The starting design is a 74-residue minibinder modeled against a GNAT acetyltransferase domain-containing protein from Halanaerobium.

Target sequence: MKYQGKGLATEAVTAVLNYLFFDLNKHRVTASVDPDNLKSINLLERLGMRKEAHFKKSVFINGKWKDDIIYAVLKEEWI

Starting design: MKIFFLILVRPNPDSDDATIKARRFKVPDDITAEELAELAEDIHDFKVKVLGEPNIELFLTDENGKILLHPKNQ

A model of the two together, with the target as the first chain:
Amino acid sequence: MKYQGKGLATEAVTAVLNYLFFDLNKHRVTASVDPDNLKSINLLERLGMRKEAHFKKSVFINGKWKDDIIYAVLKEEWI
Amino acid sequence: MKIFFLILVRPNPDSDDATIKARRFKVPDDITAEELAELAEDIHDFKVKVLGEPNIELFLTDENGKILLHPKNQ
């Protein structure tokens, strides 16, 4: 195993993507992330996901409107 | 407080797409494995029974990314 222990969420997100692509045979997975969550953004980009949308002030949390960023990856891009 | 990750997975059975959302949450340092599993089950029941999302699945990981709960472990 070449890439074990790469970070807090890397193994978890990898396992979820493997489950969705190979067990459930999905073609595409999208992920929603808060723009303030730089660690998750860096993780998704490191895994090869693409930023496909940035929705401005689309989510209401704790009395404030916040942005939402959408990343995606295709099964054909996921080894 | 300890940090755990909750990964909400919506497999979207009517399409070839799936959606995930990850949330970080904090729990007391002395939380037991049984209490943590109950919390995850309560969240899942709320999503299924109250919000009408019967296909939603939960993955729970510790802060190191080790999977603690997986939908295939029924």

The binder's second strand pairs with the target's R28–S32 strand through backbone hydrogen bonds, and the loop before it holds target K26 and H27. Binder F5, I7, V9, P11 and F59 cover a largely hydrophobic surface of target L8, A12, V16, Y19, L20 and L24. Every complex here is a computer model, and every binding outcome a prediction rather than a measurement.

## Candidate 1: N64→D, G65→Y

Both binder loop residues graze target E11, and G65 also brushes target A12. Predicted affinity falls, and no reliable pose emerges. Aspartate may repel the nearby glutamate, or tyrosine may crowd a turn suited to glycine.

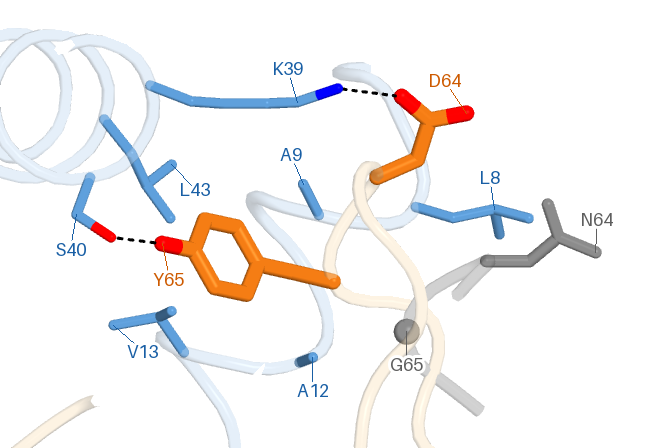
N64→D and G65→Y near target A9 and A12, with old side chains gray, new ones orange and target residues blue. Dashes in these pictures mark polar contacts in a single prediction; a bond that most other predictions lack is treated as absent in the text.

## Candidate 2: F59→M, D62→Y

Binder F59 rests against target V16 and Y19, while D62 has no lasting contact. The pair underperforms in silico and cannot be placed with confidence. Trading a flat ring for flexible methionine may loosen the packing.

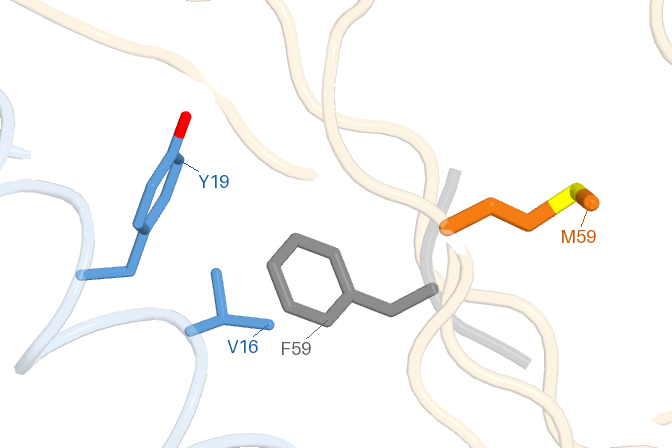
F59→M beside target V16 and Y19.

## Candidate 3: F59→Y, G65→R

These mutations replace the binder's ring against target V16 and Y19 and its glycine near target E11 and A12. The change is computed to be unfavorable, with an uncertain pose. Burying a hydroxyl or losing glycine's flexibility could each be costly.

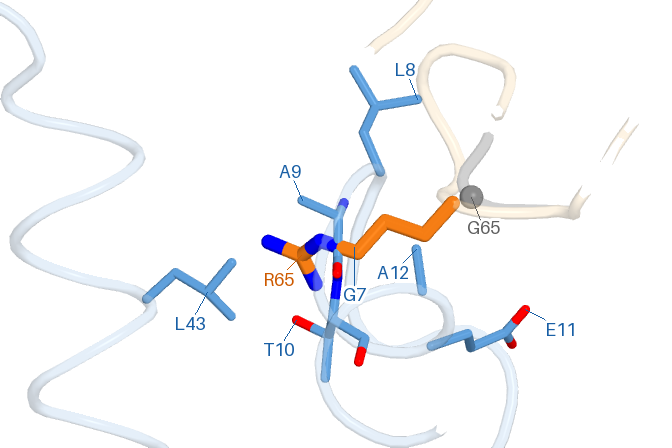
G65→R laid onto the earlier design's pose, near target L8, E11 and A12.

## Candidate 4: D17→N, T19→S

Binder D17 forms a salt bridge with target R28, and T19 hydrogen-bonds to target T30. Predicted affinity rises, making this the working design. N17 still leans on R28 without the salt bridge, S19 only skims T30, and binder D16 stops packing against target H27. These losses do not explain the gain.

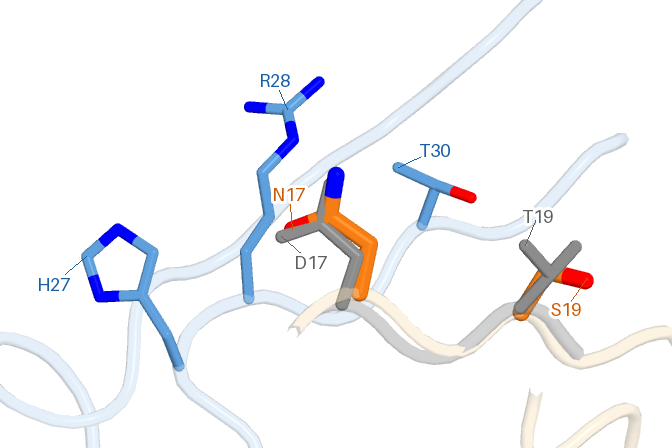
D17→N and T19→S beside target R28 and T30.

## Candidate 5: V9→A

Binder V9 sits against target L20. Predicted affinity holds steady, and the mutation is not kept. Alanine still reaches L20, suggesting that a small nonpolar side chain is enough here.

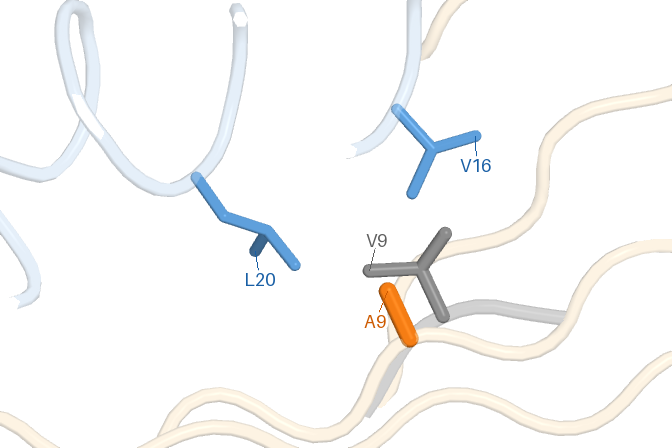
V9→A beside target V16 and L20.

## Candidate 6: K21→F

Binder K21, on the pairing strand, lightly touches target S32. This candidate underperforms in silico and yields no dependable pose. A bulky hydrophobic ring may be poorly suited to this polar spot.

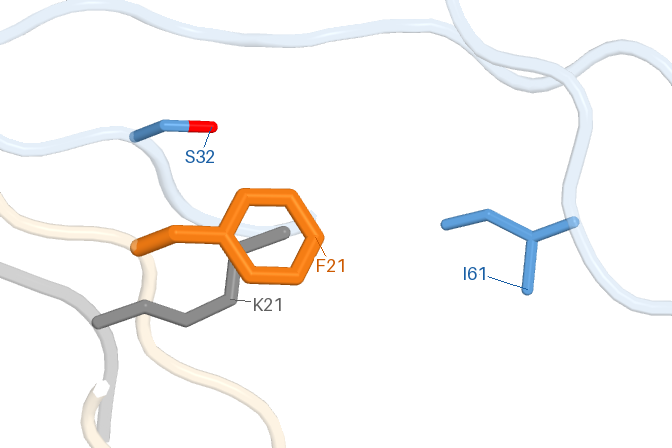
K21→F near target S32 and I61.

## Candidate 7: R24→E

Binder R24 makes no consistent contact with the target. The charge reversal is computed to be roughly neutral, so the working design stands. Glutamate finds no partner either, and binder I20 loses its backbone bond to target S32 without evident cost.

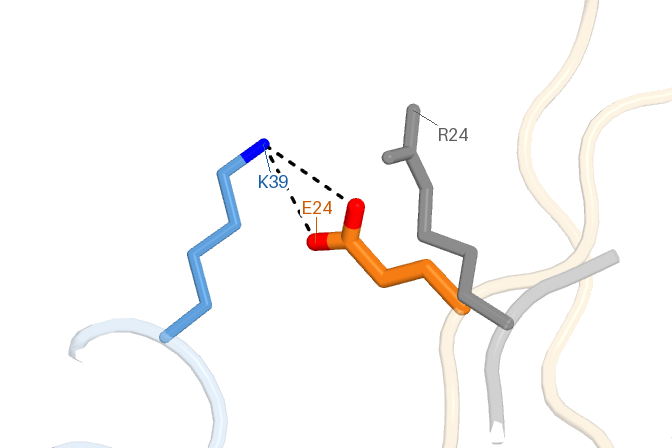
R24→E near target K39.

## Candidate 8: N17→P, N64→Q

Binder N17 lies against target R28, while N64 grazes target K2, Y3 and L8. Predicted affinity falls, and the binder's placement becomes uncertain. Proline restricts the backbone and may distort the pairing strand, though the glutamine could also contribute.

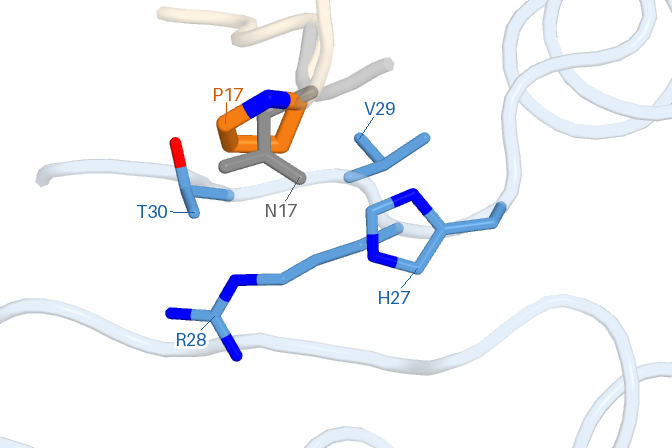
N17→P beside target H27 through T30.

## Candidate 9: N17→E, P71→L

Binder N17 contacts target R28, and P71 contacts target Y19. Predicted affinity rises sharply, and both mutations enter the working design. E17 forms a salt bridge with R28 and also reaches target T30. L71 has no lasting contact, but binder H70 now lies against Y19.

Glutamate's extra length may help, since charge alone is a poor explanation: the original aspartate also bridged to R28. The rearrangement around Y19 could matter just as much.

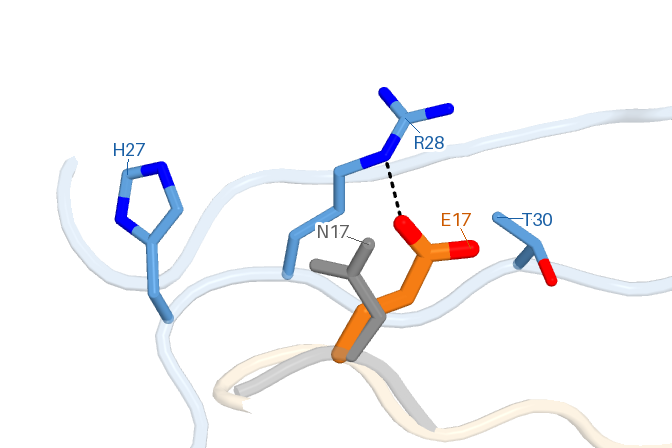
N17→E beside target R28 and T30.

## Candidate 10: D16→T, I67→L

Binder D16 pairs its backbone with target H27 and R28, while I67 brushes target A12 and A15. The combination is computed to be unfavorable. T16 keeps the pairing and adds packing and a hydrogen bond to H27, while L67 makes no steady contact. The added contacts evidently do not guarantee a better prediction.

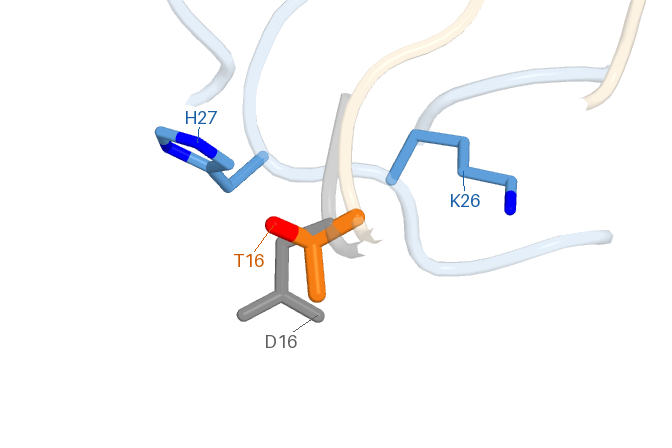
D16→T beside target K26 and H27.

## Candidate 11: F5→M, I67→L

Binder F5 covers target G7 and L8, and I67 skims target A12 and A15. The candidate underperforms in silico. M5 shifts to target A9, binder E63 meets target L8, and L67 again lacks a partner. Losing the ring may hurt, but I67→L is shared with the previous candidate and could explain both declines.

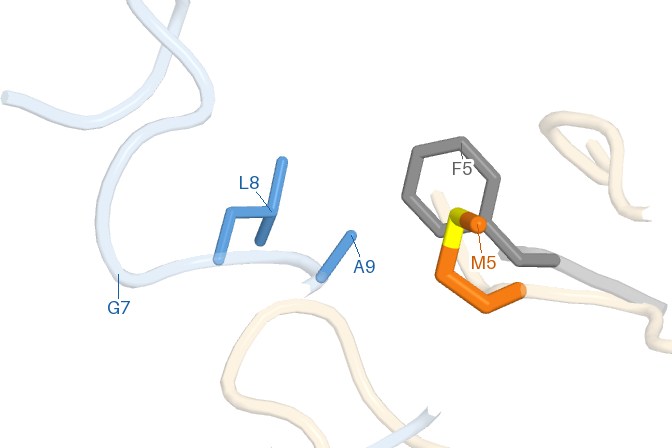
F5→M beside target G7, L8 and A9.

## Candidate 12: S15→T

Binder S15 holds target K26 through a hydrogen bond involving the backbone. The mutation outperforms the working design in silico and is carried forward. T15 keeps that bond and binder D16 regains its packing on target H27, although binder P11 and A18 lose contacts with K26, as does E17 with target T30. Threonine's branching may steady the loop.

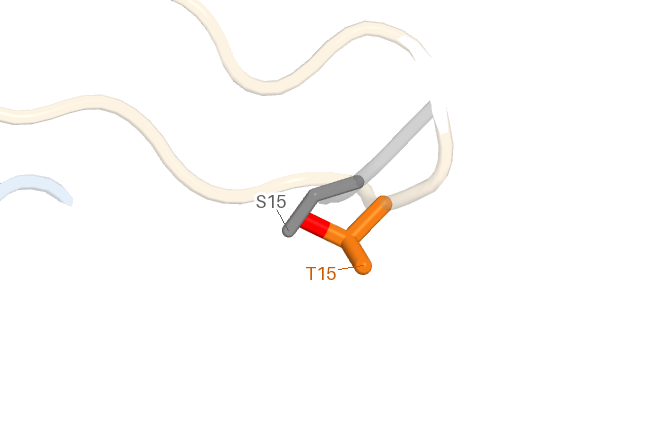
S15→T, with no target residue close enough to be drawn.

## Candidate 13: K21→D, R24→E

Binder K21 grazes target S32, and R24 has no regular partner. Predicted affinity falls. The new residues engage no further, while binder F5, I7 and I20 lose contacts with target G7, L8 and S32, respectively. R24→E alone was neutral in an earlier design, so suspicion rests on aspartate, a poor strand former.

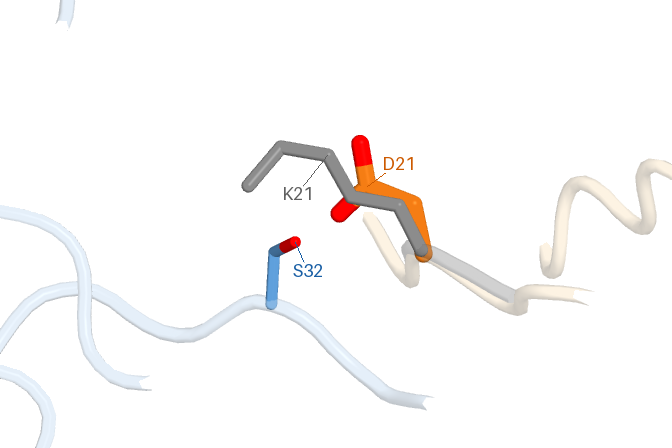
K21→D beside target S32.

## Candidate 14: R23→T, E63→V

Binder R23 has no stable target contact, whereas E63 forms a salt bridge with target K6. The pair is computed to be unfavorable. T23 remains unengaged, and V63 only brushes target G5, L8 and A9. The missing charge pair is a plausible cause.

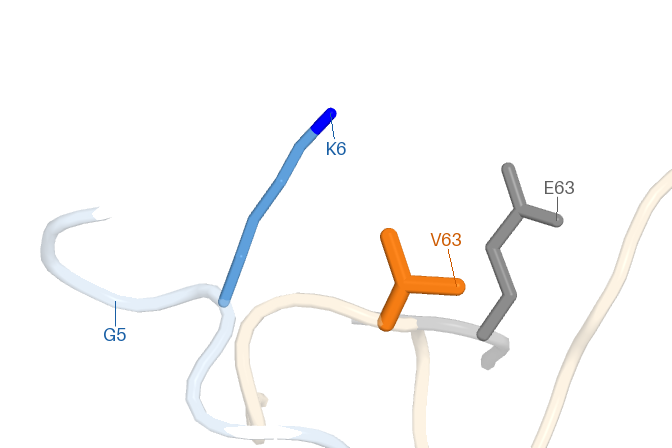
E63→V beside target G5 and K6.

## Candidate 15: A18→L, E63→A

Binder A18 tucks against target L20 while pairing with target R28 and T30, and E63 bridges to target K6. Predicted affinity falls steeply. L18 keeps the pairing and reaches target K26 and V29, but binder N12 and T15 lose their bonds to K26, and A63 makes no steady contact. Leucine may push the loop aside, compounding the lost salt bridge.

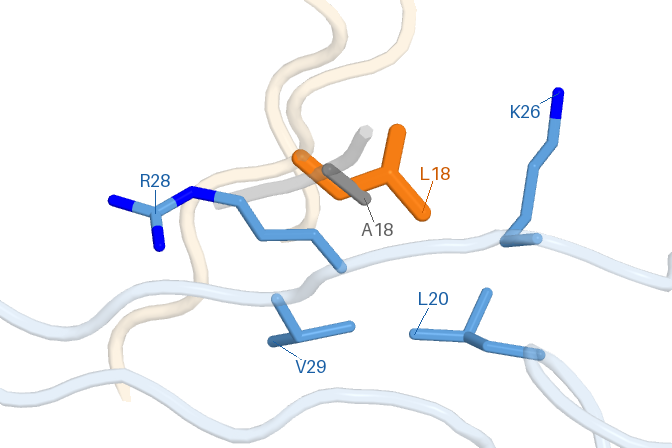
A18→L among target L20, K26, R28 and V29.

## Candidate 16: A18→P, E57→Q

Binder A18 meets target L20, R28 and T30, while E57 packs against and hydrogen-bonds to target Y19. This candidate underperforms in silico by a wide margin. P18 loses the bond to R28, as expected without a backbone NH, and presses on target K26, which again releases binder N12 and T15. Q57 only grazes target Y19 and L24, so both sites may contribute.

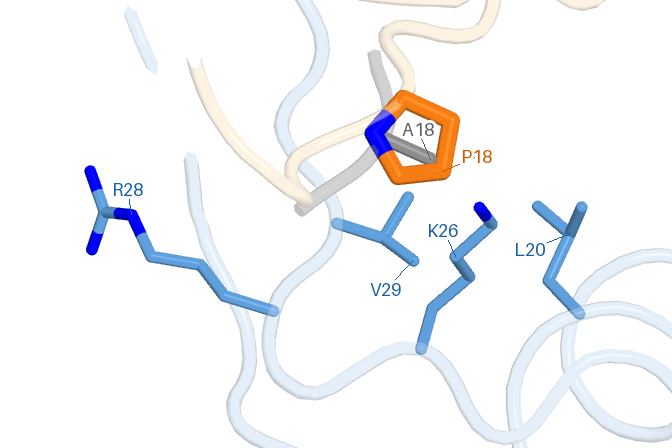
A18→P among target L20, K26, R28 and V29.

## Candidate 17: P11→Y, E63→A

Binder P11 rests on target L24, and E63 pairs with target K6. The change is computed to be strongly unfavorable. Y11 moves onto target K26, the bonds from binder N12 and T15 to that lysine disappear, and A63 is unengaged. Disturbing the loop while removing the salt bridge may account for the large drop.

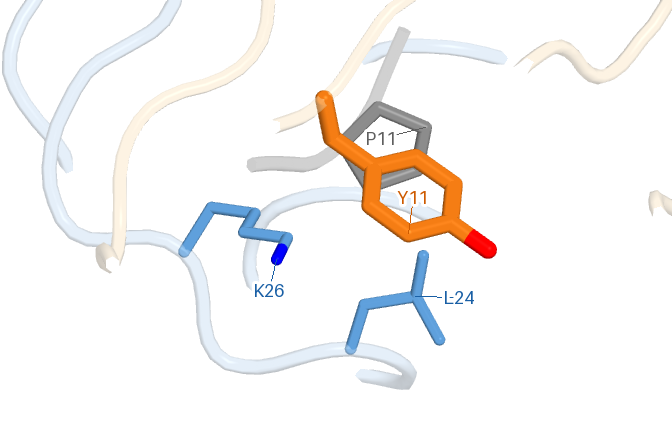
P11→Y beside target L24 and K26.

## Candidate 18: P11→F, I20→L

Binder P11 touches target L24, while I20 lies on target A31 and pairs with target T30 and S32. Predicted affinity falls. F11 spreads across target L20, L24 and K26, and binder L20 adds target V29, but the bonds from binder 12 to K26 and binder 20 to S32 are gone. The extra hydrophobic contact apparently cannot offset the altered fit.

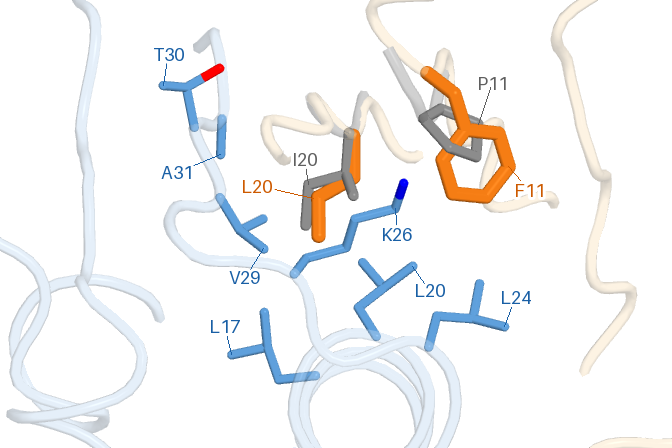
P11→F and I20→L near target L20, L24, K26, V29 and A31.

## Candidate 19: P11→E, T15→G

Binder P11 lies against target L24, and T15 hydrogen-bonds to target K26. The pair underperforms in silico. Binder E11 leaves L24 for a salt bridge with K26, and G15 keeps its bond, but binder N12 loses its own. That loss accompanies every replacement of P11, suggesting that proline shapes the loop, though none was tested alone.

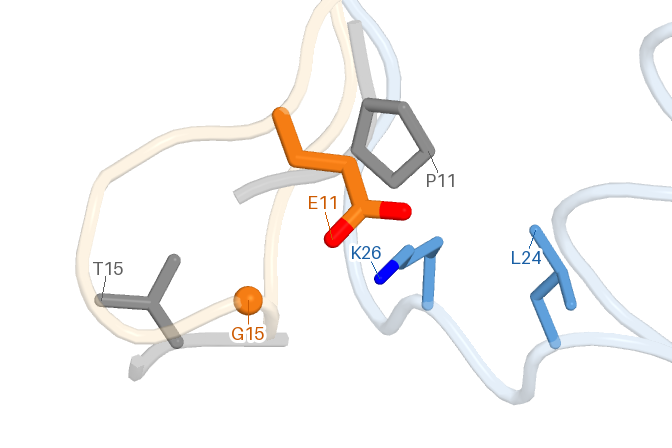
P11→E and T15→G near target L24 and K26.

## What this target wants

Candidate 12 is the best design overall. It carries S15→T, D17→E, T19→S and P71→L, and its predicted affinity is far above that of the start, with a confidently modeled interface.

Final design: MKIFFLILVRPNPDTDEASIKARRFKVPDDITAEELAELAEDIHDFKVKVLGEPNIELFLTDENGKILLHLKNQ

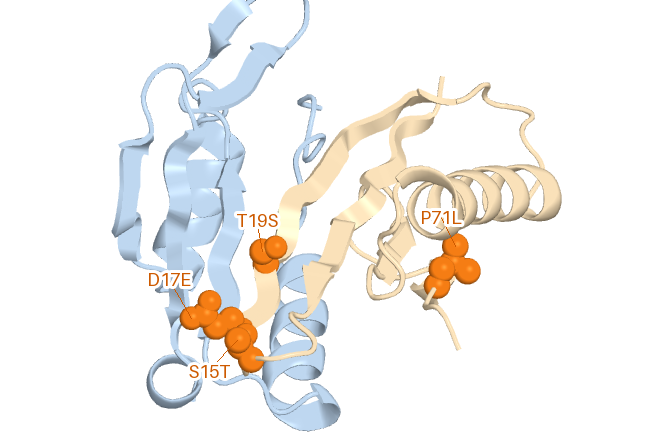
The final complex, with the target pale blue, the binder pale orange and the side chains that differ from the start as orange spheres.

The predictions favor intact backbone pairing from binder D16, A18 and I20 to the target's H27–S32 stretch, with a small side chain at binder 18. They also favor proline at binder 11 and threonine over serine at 15, in a loop where N12 and T15 hold target K26.

Nonpolar binder residues F5, I7, V9, A22 and F59 cover target L8, A12, V16, Y19 and L20, with alanine tolerated at position 9. Around that patch, the favored design places glutamates at binder 17, 57 and 63 against target R28, Y19 and K6, respectively, and binder H70 against Y19.

The models argue against proline at binder 17 or 18, bulk at 11 or 18, phenylalanine or aspartate at 21, and replacing F59, E63 or G65. Most of these warnings come from paired mutations, so they are tentative for any single position. Across the candidates, added contacts tend not to improve the prediction when existing backbone bonds are lost with them.